The target is a DUF2384 domain-containing protein from Deferribacterales.

Target sequence: MLANREEFLPEHIDPKKLNHVALKSFFNICEKWGIKSYKDQMTLLGLTSKSTFYEWKKNLQGNLSKDTLERISYILGIYKALQILLPYSANEWIKTKNPIFDDRTPLEIMLKGRVADLYIIKRYLDAERGSLYD

Starting minibinder sequence: MKKLLKPNLKFLVKLYDSFNNDDDDEESEYGFKFAVYVMFSEEELEIFKKYFKDGDDLLEFVKKVKTPEGLEKFLK

Structure prediction before any mutation:
């Protein structure tokens, strides 16, 4: 069972390629979602250094911490779930007020700055996908 | 189980097309395999394995399909 995941792993784990792809994917998603604020993007990445952030954005390369990679993986999972659940409005959902979150936007929750805040959104969306196939 | 396969494949076709730099280069292919590894649950990957040998097999299928509309032709 668990061995099946390894067959889908990239043949070579190259930290530079992994970090490059992670950053490129993150910024592409930010563009799709209309997240333009550098402060918001830094919060999503778990960065506190503006100079590090702009270096990463300019070069699409850097030494990403495990925390930052985990954050990006949750954001990728959120993007995936939205594209499947909402074929016409997937990219607007993150900035739309939602009764489930007490009329806050999912982005407002995600911008609280903790990894757990991203995980909450991902878990919610994964559960919504499961219920569609009951 | 097959209910989960088609939406997940459609997403992957759309993702590869959307994030591709107009070239089927090594970077885009690595990104695709990384995304599959990170985005899909163990259960979803188990379903993929019933139809695809590994990530390379899945990637080659996605590249042949090219578009979400093309997927319907391959699955019929």

All structures and binding outcomes described here are computed predictions, and none comes from an experiment.

Round 1 tests Lys33Leu, which is predicted to weaken binding. In the starting design, Lys33 of binder helix 2 rests against target Pro10, and with leucine there the binder can no longer be placed reliably. Leucine might seem a natural partner for proline, but the length or charge of lysine may matter here. The starting design remains the current lead.

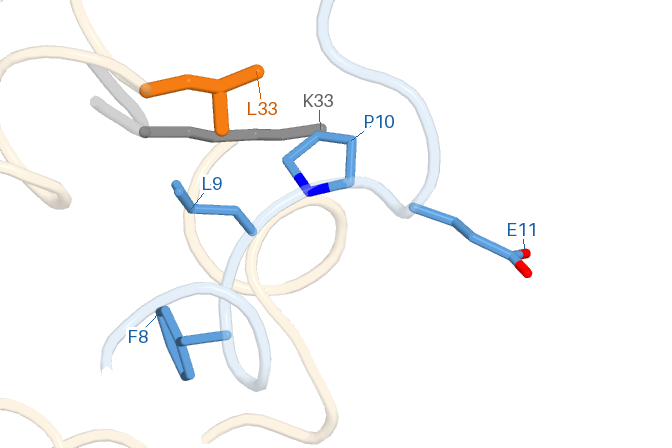
Lys33Leu beside target Phe8, Leu9, Pro10 and Glu11, with the old side chain in gray, the new one in orange and target residues in blue. Only one of the repeated predictions is pictured each time, with dashes for its possible hydrogen bonds; the description keeps to bonds found in a majority of the models.

In round 2, Leu58Pro leaves predicted binding essentially unchanged. Leu58, in binder helix 4, lies against target Phe8, whereas proline makes no lasting contact. The binder shifts, losing the hydrogen bond from its Asn8 to target Arg129, while its Lys33 reaches target Glu7 and Phe8. Such gains may offset the losses, and the swap is not kept.

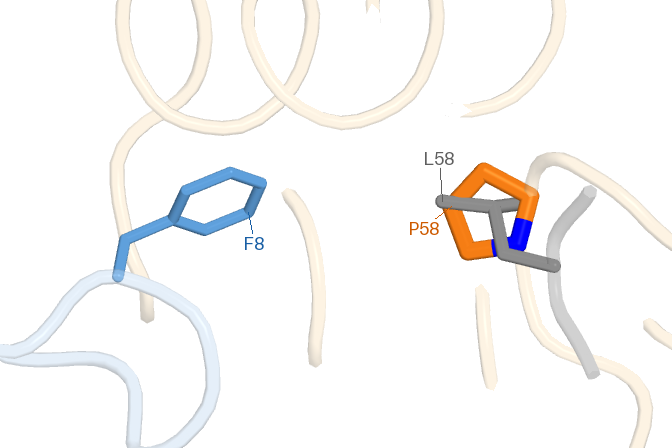
Leu58Pro near target Phe8.

Lys3Ser, in round 3, is predicted to be tolerated. Lys3 of binder helix 1 leans on target Tyr133, a contact the short serine does not maintain. A hydrogen bond between binder Ser18 and target Lys32 also disappears, so neither interaction seems essential. The current lead stays as it is.

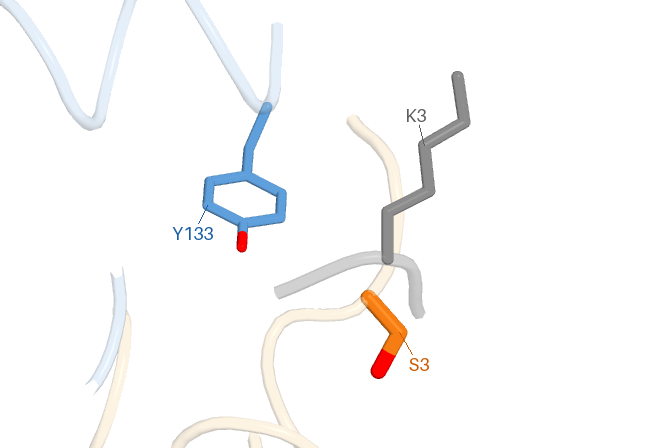
Lys3Ser near target Tyr133.

With Asn8Asp + Lys33Leu + Asp54Leu in round 4, the modelled interaction gets much weaker. In the current lead, binder Asn8 hydrogen-bonds to target Arg129, Lys33 meets target Pro10, and the loop residue Asp54 touches target Glu7. The variant has no dependable placement. Lys33Leu is already unfavorable alone, but the shares of the other swaps cannot be separated, and all are discarded.

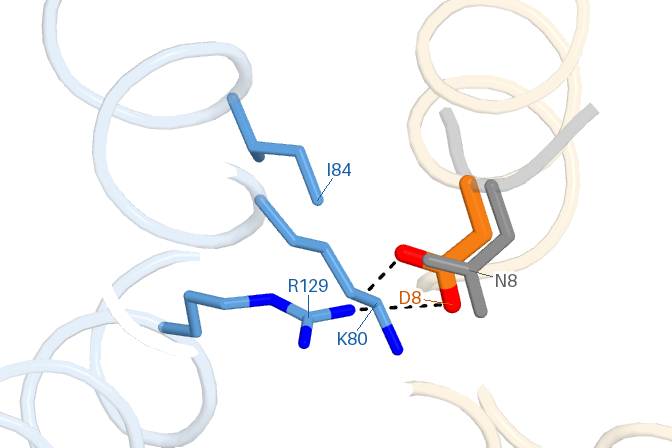
Asn8Asp with target Lys80, Ile84 and Arg129.

Round 5 makes the swap Glu42Asp, and predicted binding is about the same. At this position in binder helix 3, either acid lies against target Arg5 and forms a salt bridge with it. The flexible arginine can presumably accommodate a partner one methylene shorter. The current lead keeps Glu42.

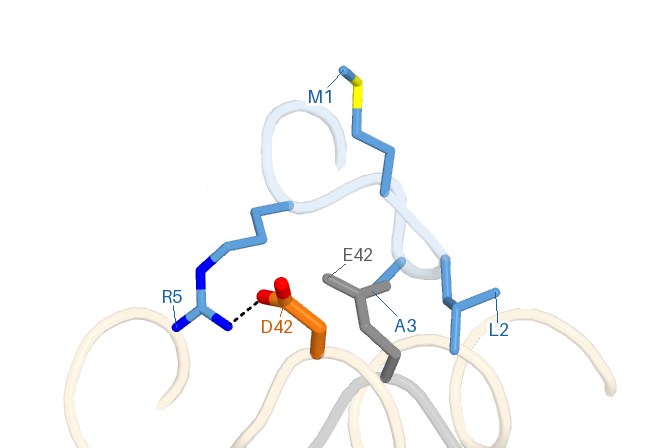
Glu42Asp with target Met1, Leu2, Ala3 and Arg5.

Asn20Trp, in round 6, is expected to give a much stronger binder. Asn20 of binder helix 1 has no persistent partner, while the tryptophan brushes target Val21 and Ser25, and neighboring binder Phe19 gains contact with target Ile29. The large indole may cover exposed surface and help seat the helix, although such light contacts explain the size of the gain only in part. This variant becomes the current lead.

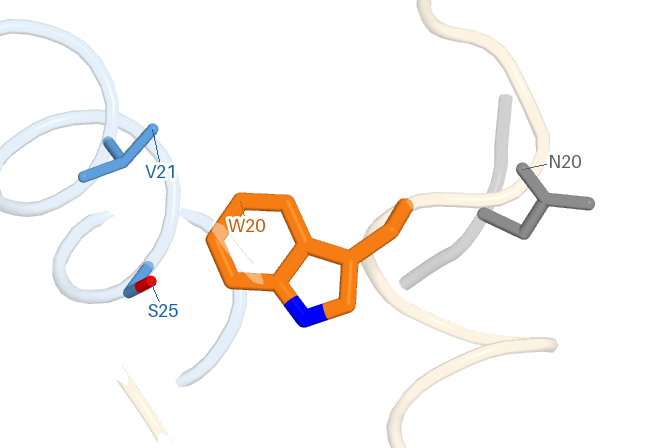
Asn20Trp near target Val21 and Ser25.

In round 7, Met39Phe is predicted to be damaging. Met39 of binder helix 2 nestles against target Leu76 and Lys80. Phenylalanine keeps the backbone hydrogen bond to Lys80, but its side chain now meets target Ser25 and Leu76. Along the same helix, binder Phe34 moves off target Leu18 and binder Val36 leaves target Phe8. A rigid ring probably fits less easily than flexible methionine, which is retained.

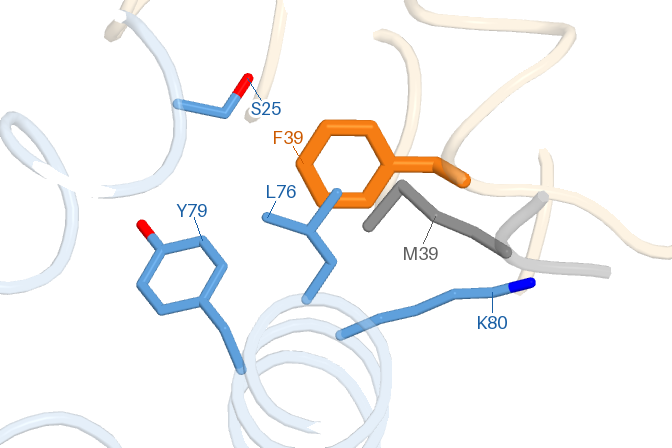
Met39Phe among target Ser25, Leu76, Tyr79 and Lys80.

Predicted binding is reduced by Tyr30Phe in round 8. Tyr30, in binder helix 2, contacts target Pro10 and Lys17 and hydrogen-bonds to the backbone of target Asp14. Phenylalanine loses that bond while adding contact with target Leu18 and Val21. One reading is that an aromatic ring sits less well here without its hydroxyl anchor, despite the wider contact. The swap is dropped.

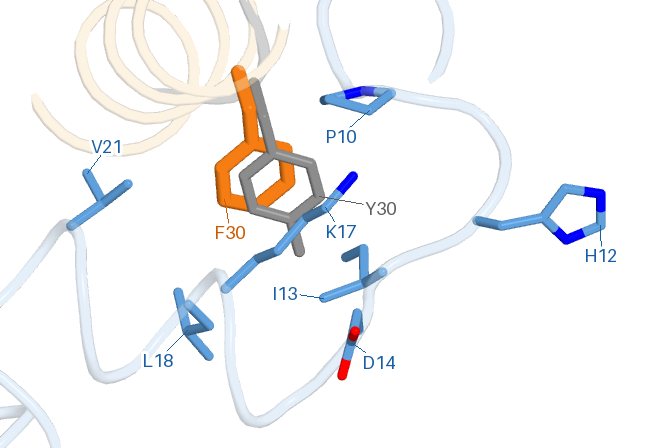
Tyr30Phe with target Pro10, Asp14, Lys17, Leu18 and Val21.

Round 9 combines Leu15Phe + Glu27Asp + Tyr37Lys and is predicted to strengthen binding. In binder helix 1, Leu15 only skims target Tyr79, whereas Phe15 settles against target Leu76. In helix 2, Asp27 preserves the hydrogen bond to target His20 and sits more closely against it, while Lys37 keeps the contact with target Leu9 but gives up those with Arg5. Binder Trp20 also gains contact with target Lys24. Better nonpolar packing is a plausible cause, but no single swap can be credited. All three enter the current lead.

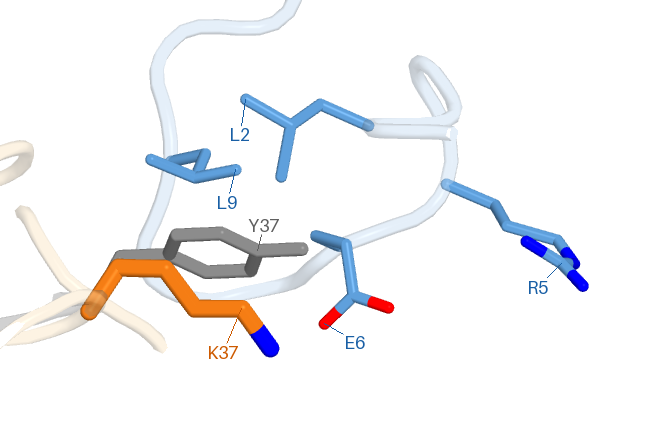
Tyr37Lys with target Leu2, Arg5, Glu6 and Leu9.

Gly31Ala + Lys37Tyr + Val38Ala, all in binder helix 2, make up round 10, and the result is expected to be a far weaker binder. Ala31 presses on target Val21, which glycine only grazes, and Tyr37 recovers its contacts with target Arg5. Ala38, however, loses valine's contact with target Leu76 and scarcely reaches target Ser73. A cavity at binder position 38 or crowding at 31 could be responsible. None of the swaps is kept.

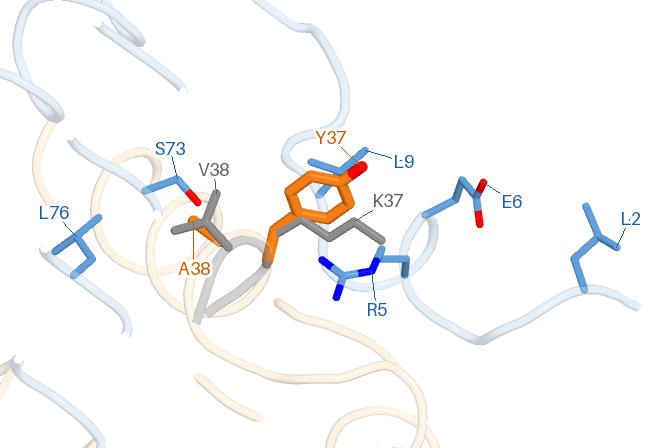
Lys37Tyr and Val38Ala with target Arg5, Leu9, Ser73 and Leu76.

In round 11, Phe40Ile is predicted to weaken binding sharply. Phe40, in the loop after binder helix 2, lies against target Lys80, which isoleucine hardly reaches. Binder Asn8 switches from target Arg129 to Lys80, and binder Phe11 loses target Ile84. The flat ring probably supports the hydrocarbon part of the lysine, and the packing around it, in a way a branched side chain cannot. Phe40 stays.

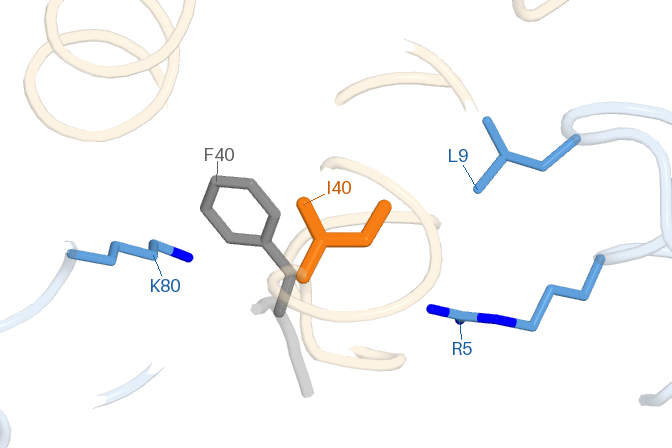
Phe40Ile with target Arg5, Leu9 and Lys80.

The swaps of round 12 are Phe19His + Val38Ile + Lys49Phe, and predicted binding is greatly reduced. Binder Phe19 spans target Ser25, Asn28, Ile29, Lys32 and Tyr79, of which the smaller, more polar histidine retains only Asn28 and Tyr79. Binder Ile38 holds target Leu76 but loses Ser73, and Phe49 in helix 3 meets target Phe8 as lysine does. The shrunken contact at position 19 is a likely contributor, though it is not tested alone. The current lead stands.

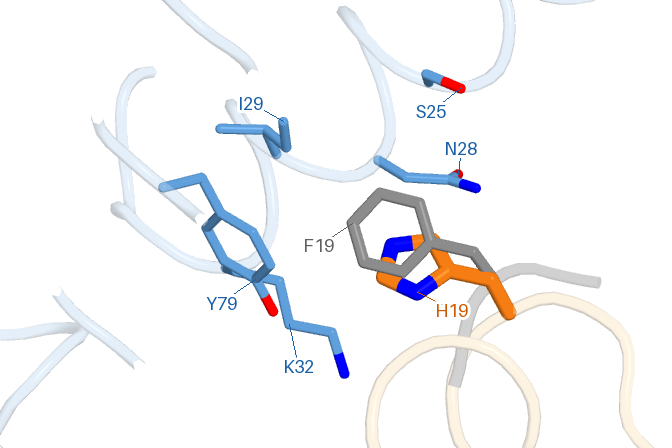
Phe19His among target Ser25, Asn28, Ile29, Lys32 and Tyr79.

Round 13 tries Phe15Leu + Asp27Glu + Tyr30Phe, with which the modelled interaction gets weaker. Binder Leu15 gives up target Leu76, while Glu27 keeps target His20 and adds a salt bridge to Lys24. Binder Phe30 again lacks the hydrogen bond to target Asp14, and it trades target Pro10 for Ile13. Because Tyr30Phe is unfavorable by itself in round 8, the result says little about the two reversions. The set is not carried forward.

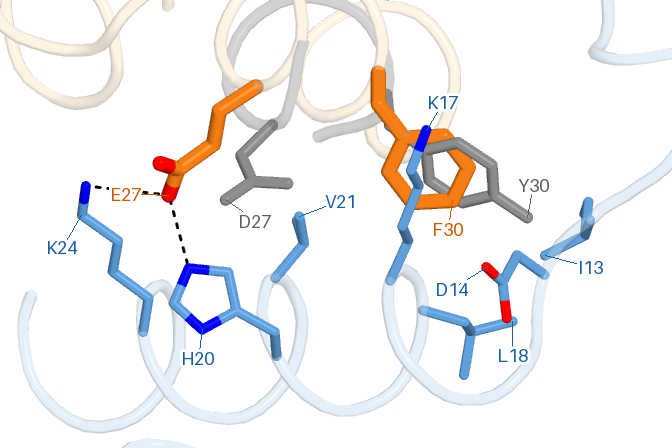
Tyr30Phe and Asp27Glu with target Asp14, Lys17, Leu18, His20, Val21 and Lys24.

Lys14Leu, in round 14, is predicted to be strongly damaging. Both residues at this site in binder helix 1 make only glancing contact with target Gln83. Elsewhere, binder Asp22 loses its salt bridge to target Lys24 and binder Tyr30 parts from target Leu18. These changes do not readily explain so large an effect, although a polar side chain may better suit a partly exposed site beside glutamine. Lys14 is retained.

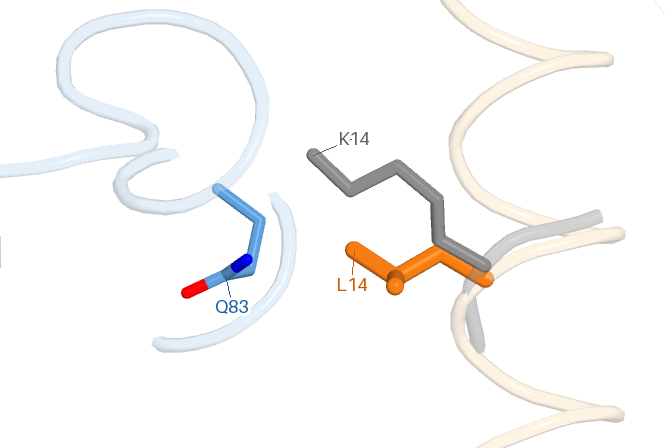
Lys14Leu near target Gln83.

In round 15, Asn8Phe + Tyr30Arg + Phe48Glu is expected to yield a much weaker binder. The variant finds no well-defined position on the target. Phenylalanine cannot reproduce the hydrogen bond from binder Asn8 to target Arg129, arginine brings a positive charge near target Lys17, and glutamate replaces a ring in binder helix 3 that lies against target Phe8. Any of these could contribute, and all are set aside.

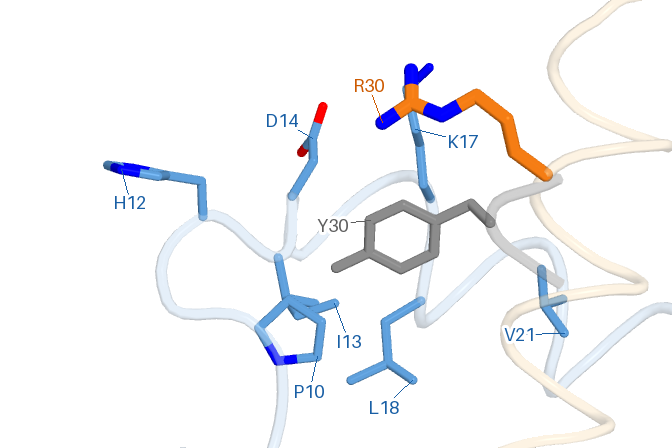
Tyr30Arg with target Pro10, Asp14, Lys17, Leu18 and Val21.

Round 16 introduces Phe11Lys, and predicted binding falls steeply. Phe11 of binder helix 1 fits among target Tyr79, Lys80, Gln83 and Ile84, and with lysine in its place no trustworthy arrangement of the complex emerges. The swap probably removes a hydrophobic anchor while placing a positive charge near target Lys80 and Arg129. The current lead keeps Phe11.

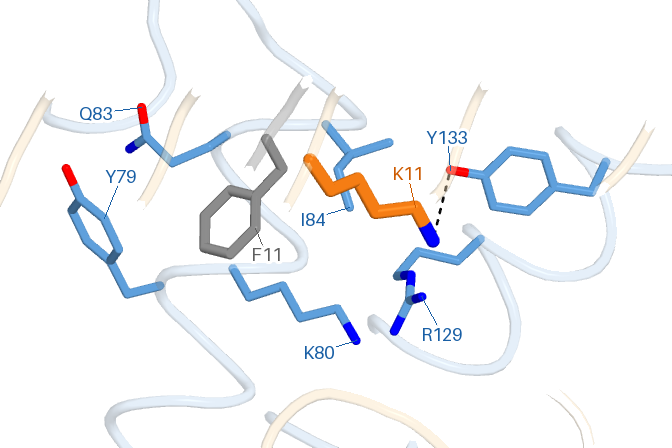
Phe11Lys among target Tyr79, Lys80, Gln83, Ile84 and Arg129.

Tyr30Ile, in round 17, is predicted to be advantageous. Isoleucine keeps tyrosine's contacts with target Lys17 and Val21 but gives up Pro10, Leu18 and the hydrogen bond to Asp14. Binder Asp23 and Asp27 now form salt bridges with target Lys24, replacing the one from binder Asp22. The hydrogen bond is therefore dispensable, and a compact aliphatic residue may let helix 2 settle better than either aromatic ring does. Ile30 joins the current lead.

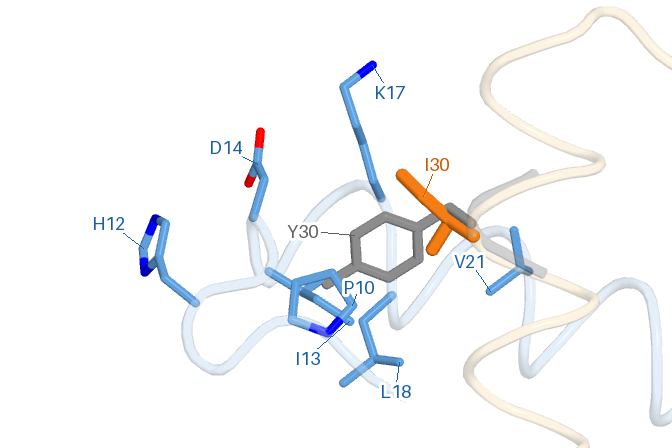
Tyr30Ile with target Pro10, Asp14, Lys17, Leu18 and Val21.

With Asp54Asn in round 18, predicted binding is effectively unchanged. Asp54, in a binder loop, just grazes target Phe8, and asparagine is similarly loose against target Glu7 and Phe8. Removing a negative charge near the glutamate brings no evident benefit, perhaps because the position is peripheral. The swap is not adopted.

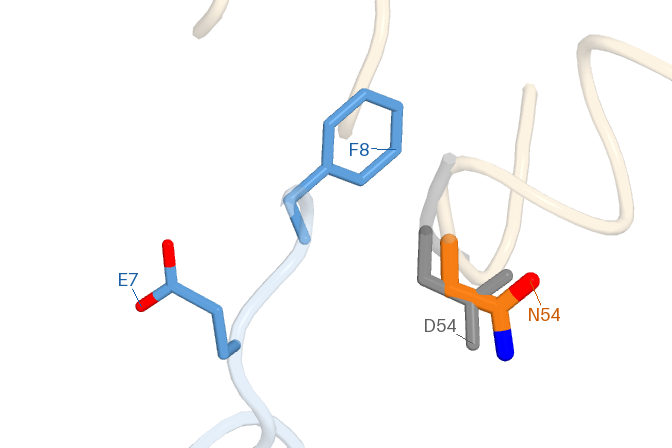
Asp54Asn near target Glu7 and Phe8.

Round 19 tests Glu26Asp, which is predicted to be tolerated. Both acids at this position in binder helix 2 lie alongside target Lys17 and form a salt bridge with it, so the shorter reach seems to cost nothing. The current lead keeps Glu26.

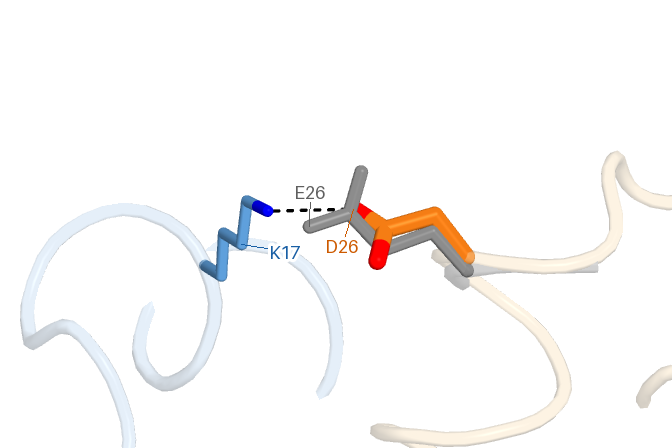
Glu26Asp beside target Lys17.

The best design overall is that of round 17, which differs from the start by Leu15Phe + Asn20Trp + Glu27Asp + Tyr30Ile + Tyr37Lys. It is expected to be a much stronger binder than the starting design, and its interface is modelled with confidence.

Final sequence: MKKLLKPNLKFLVKFYDSFWNDDDDEDSEIGFKFAVKVMFSEEELEIFKKYFKDGDDLLEFVKKVKTPEGLEKFLK

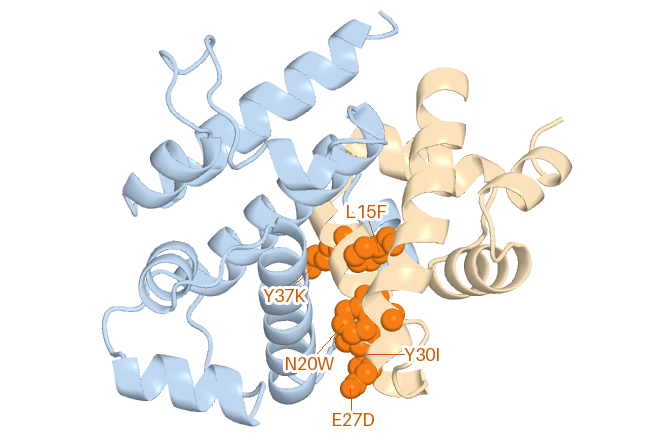
The whole final complex, with the target in pale blue, the binder in pale orange and the side chains that differ from the start as orange spheres.

The predictions favor a binder that covers this target's helices with well-fitted nonpolar side chains. Binder Phe11 belongs against target Tyr79, Lys80, Gln83 and Ile84, and binder Phe40 against target Lys80. Tryptophan at binder position 20, beside target Val21 and Lys24, gives the largest single predicted gain. Flexible Met39 is preferred at target Leu76, and compact Ile30 at target Lys17 and Val21. The models also place binder Phe19 across target Ser25, Ile29 and Tyr79, Phe34 and Val38 at target Leu76, and Phe48 at target Phe8, although none is varied alone. Binder Phe15, Asp27 and Lys37 are supported only as a group.

Around this core, the favored design sets acids against the target's basic residues: binder Glu26 at Lys17, Asp23 and Asp27 at Lys24, and Glu44 at Lys80 and Arg129. Glutamate and aspartate appear interchangeable at binder positions 26 and 42, and the swaps tried singly at 3, 54 and 58 make little predicted difference. The predictions argue against lysine at binder position 11, isoleucine at 40, phenylalanine at 30 or 39, and leucine in place of Lys14 or Lys33, so added hydrophobicity appears to help only where its shape suits the site.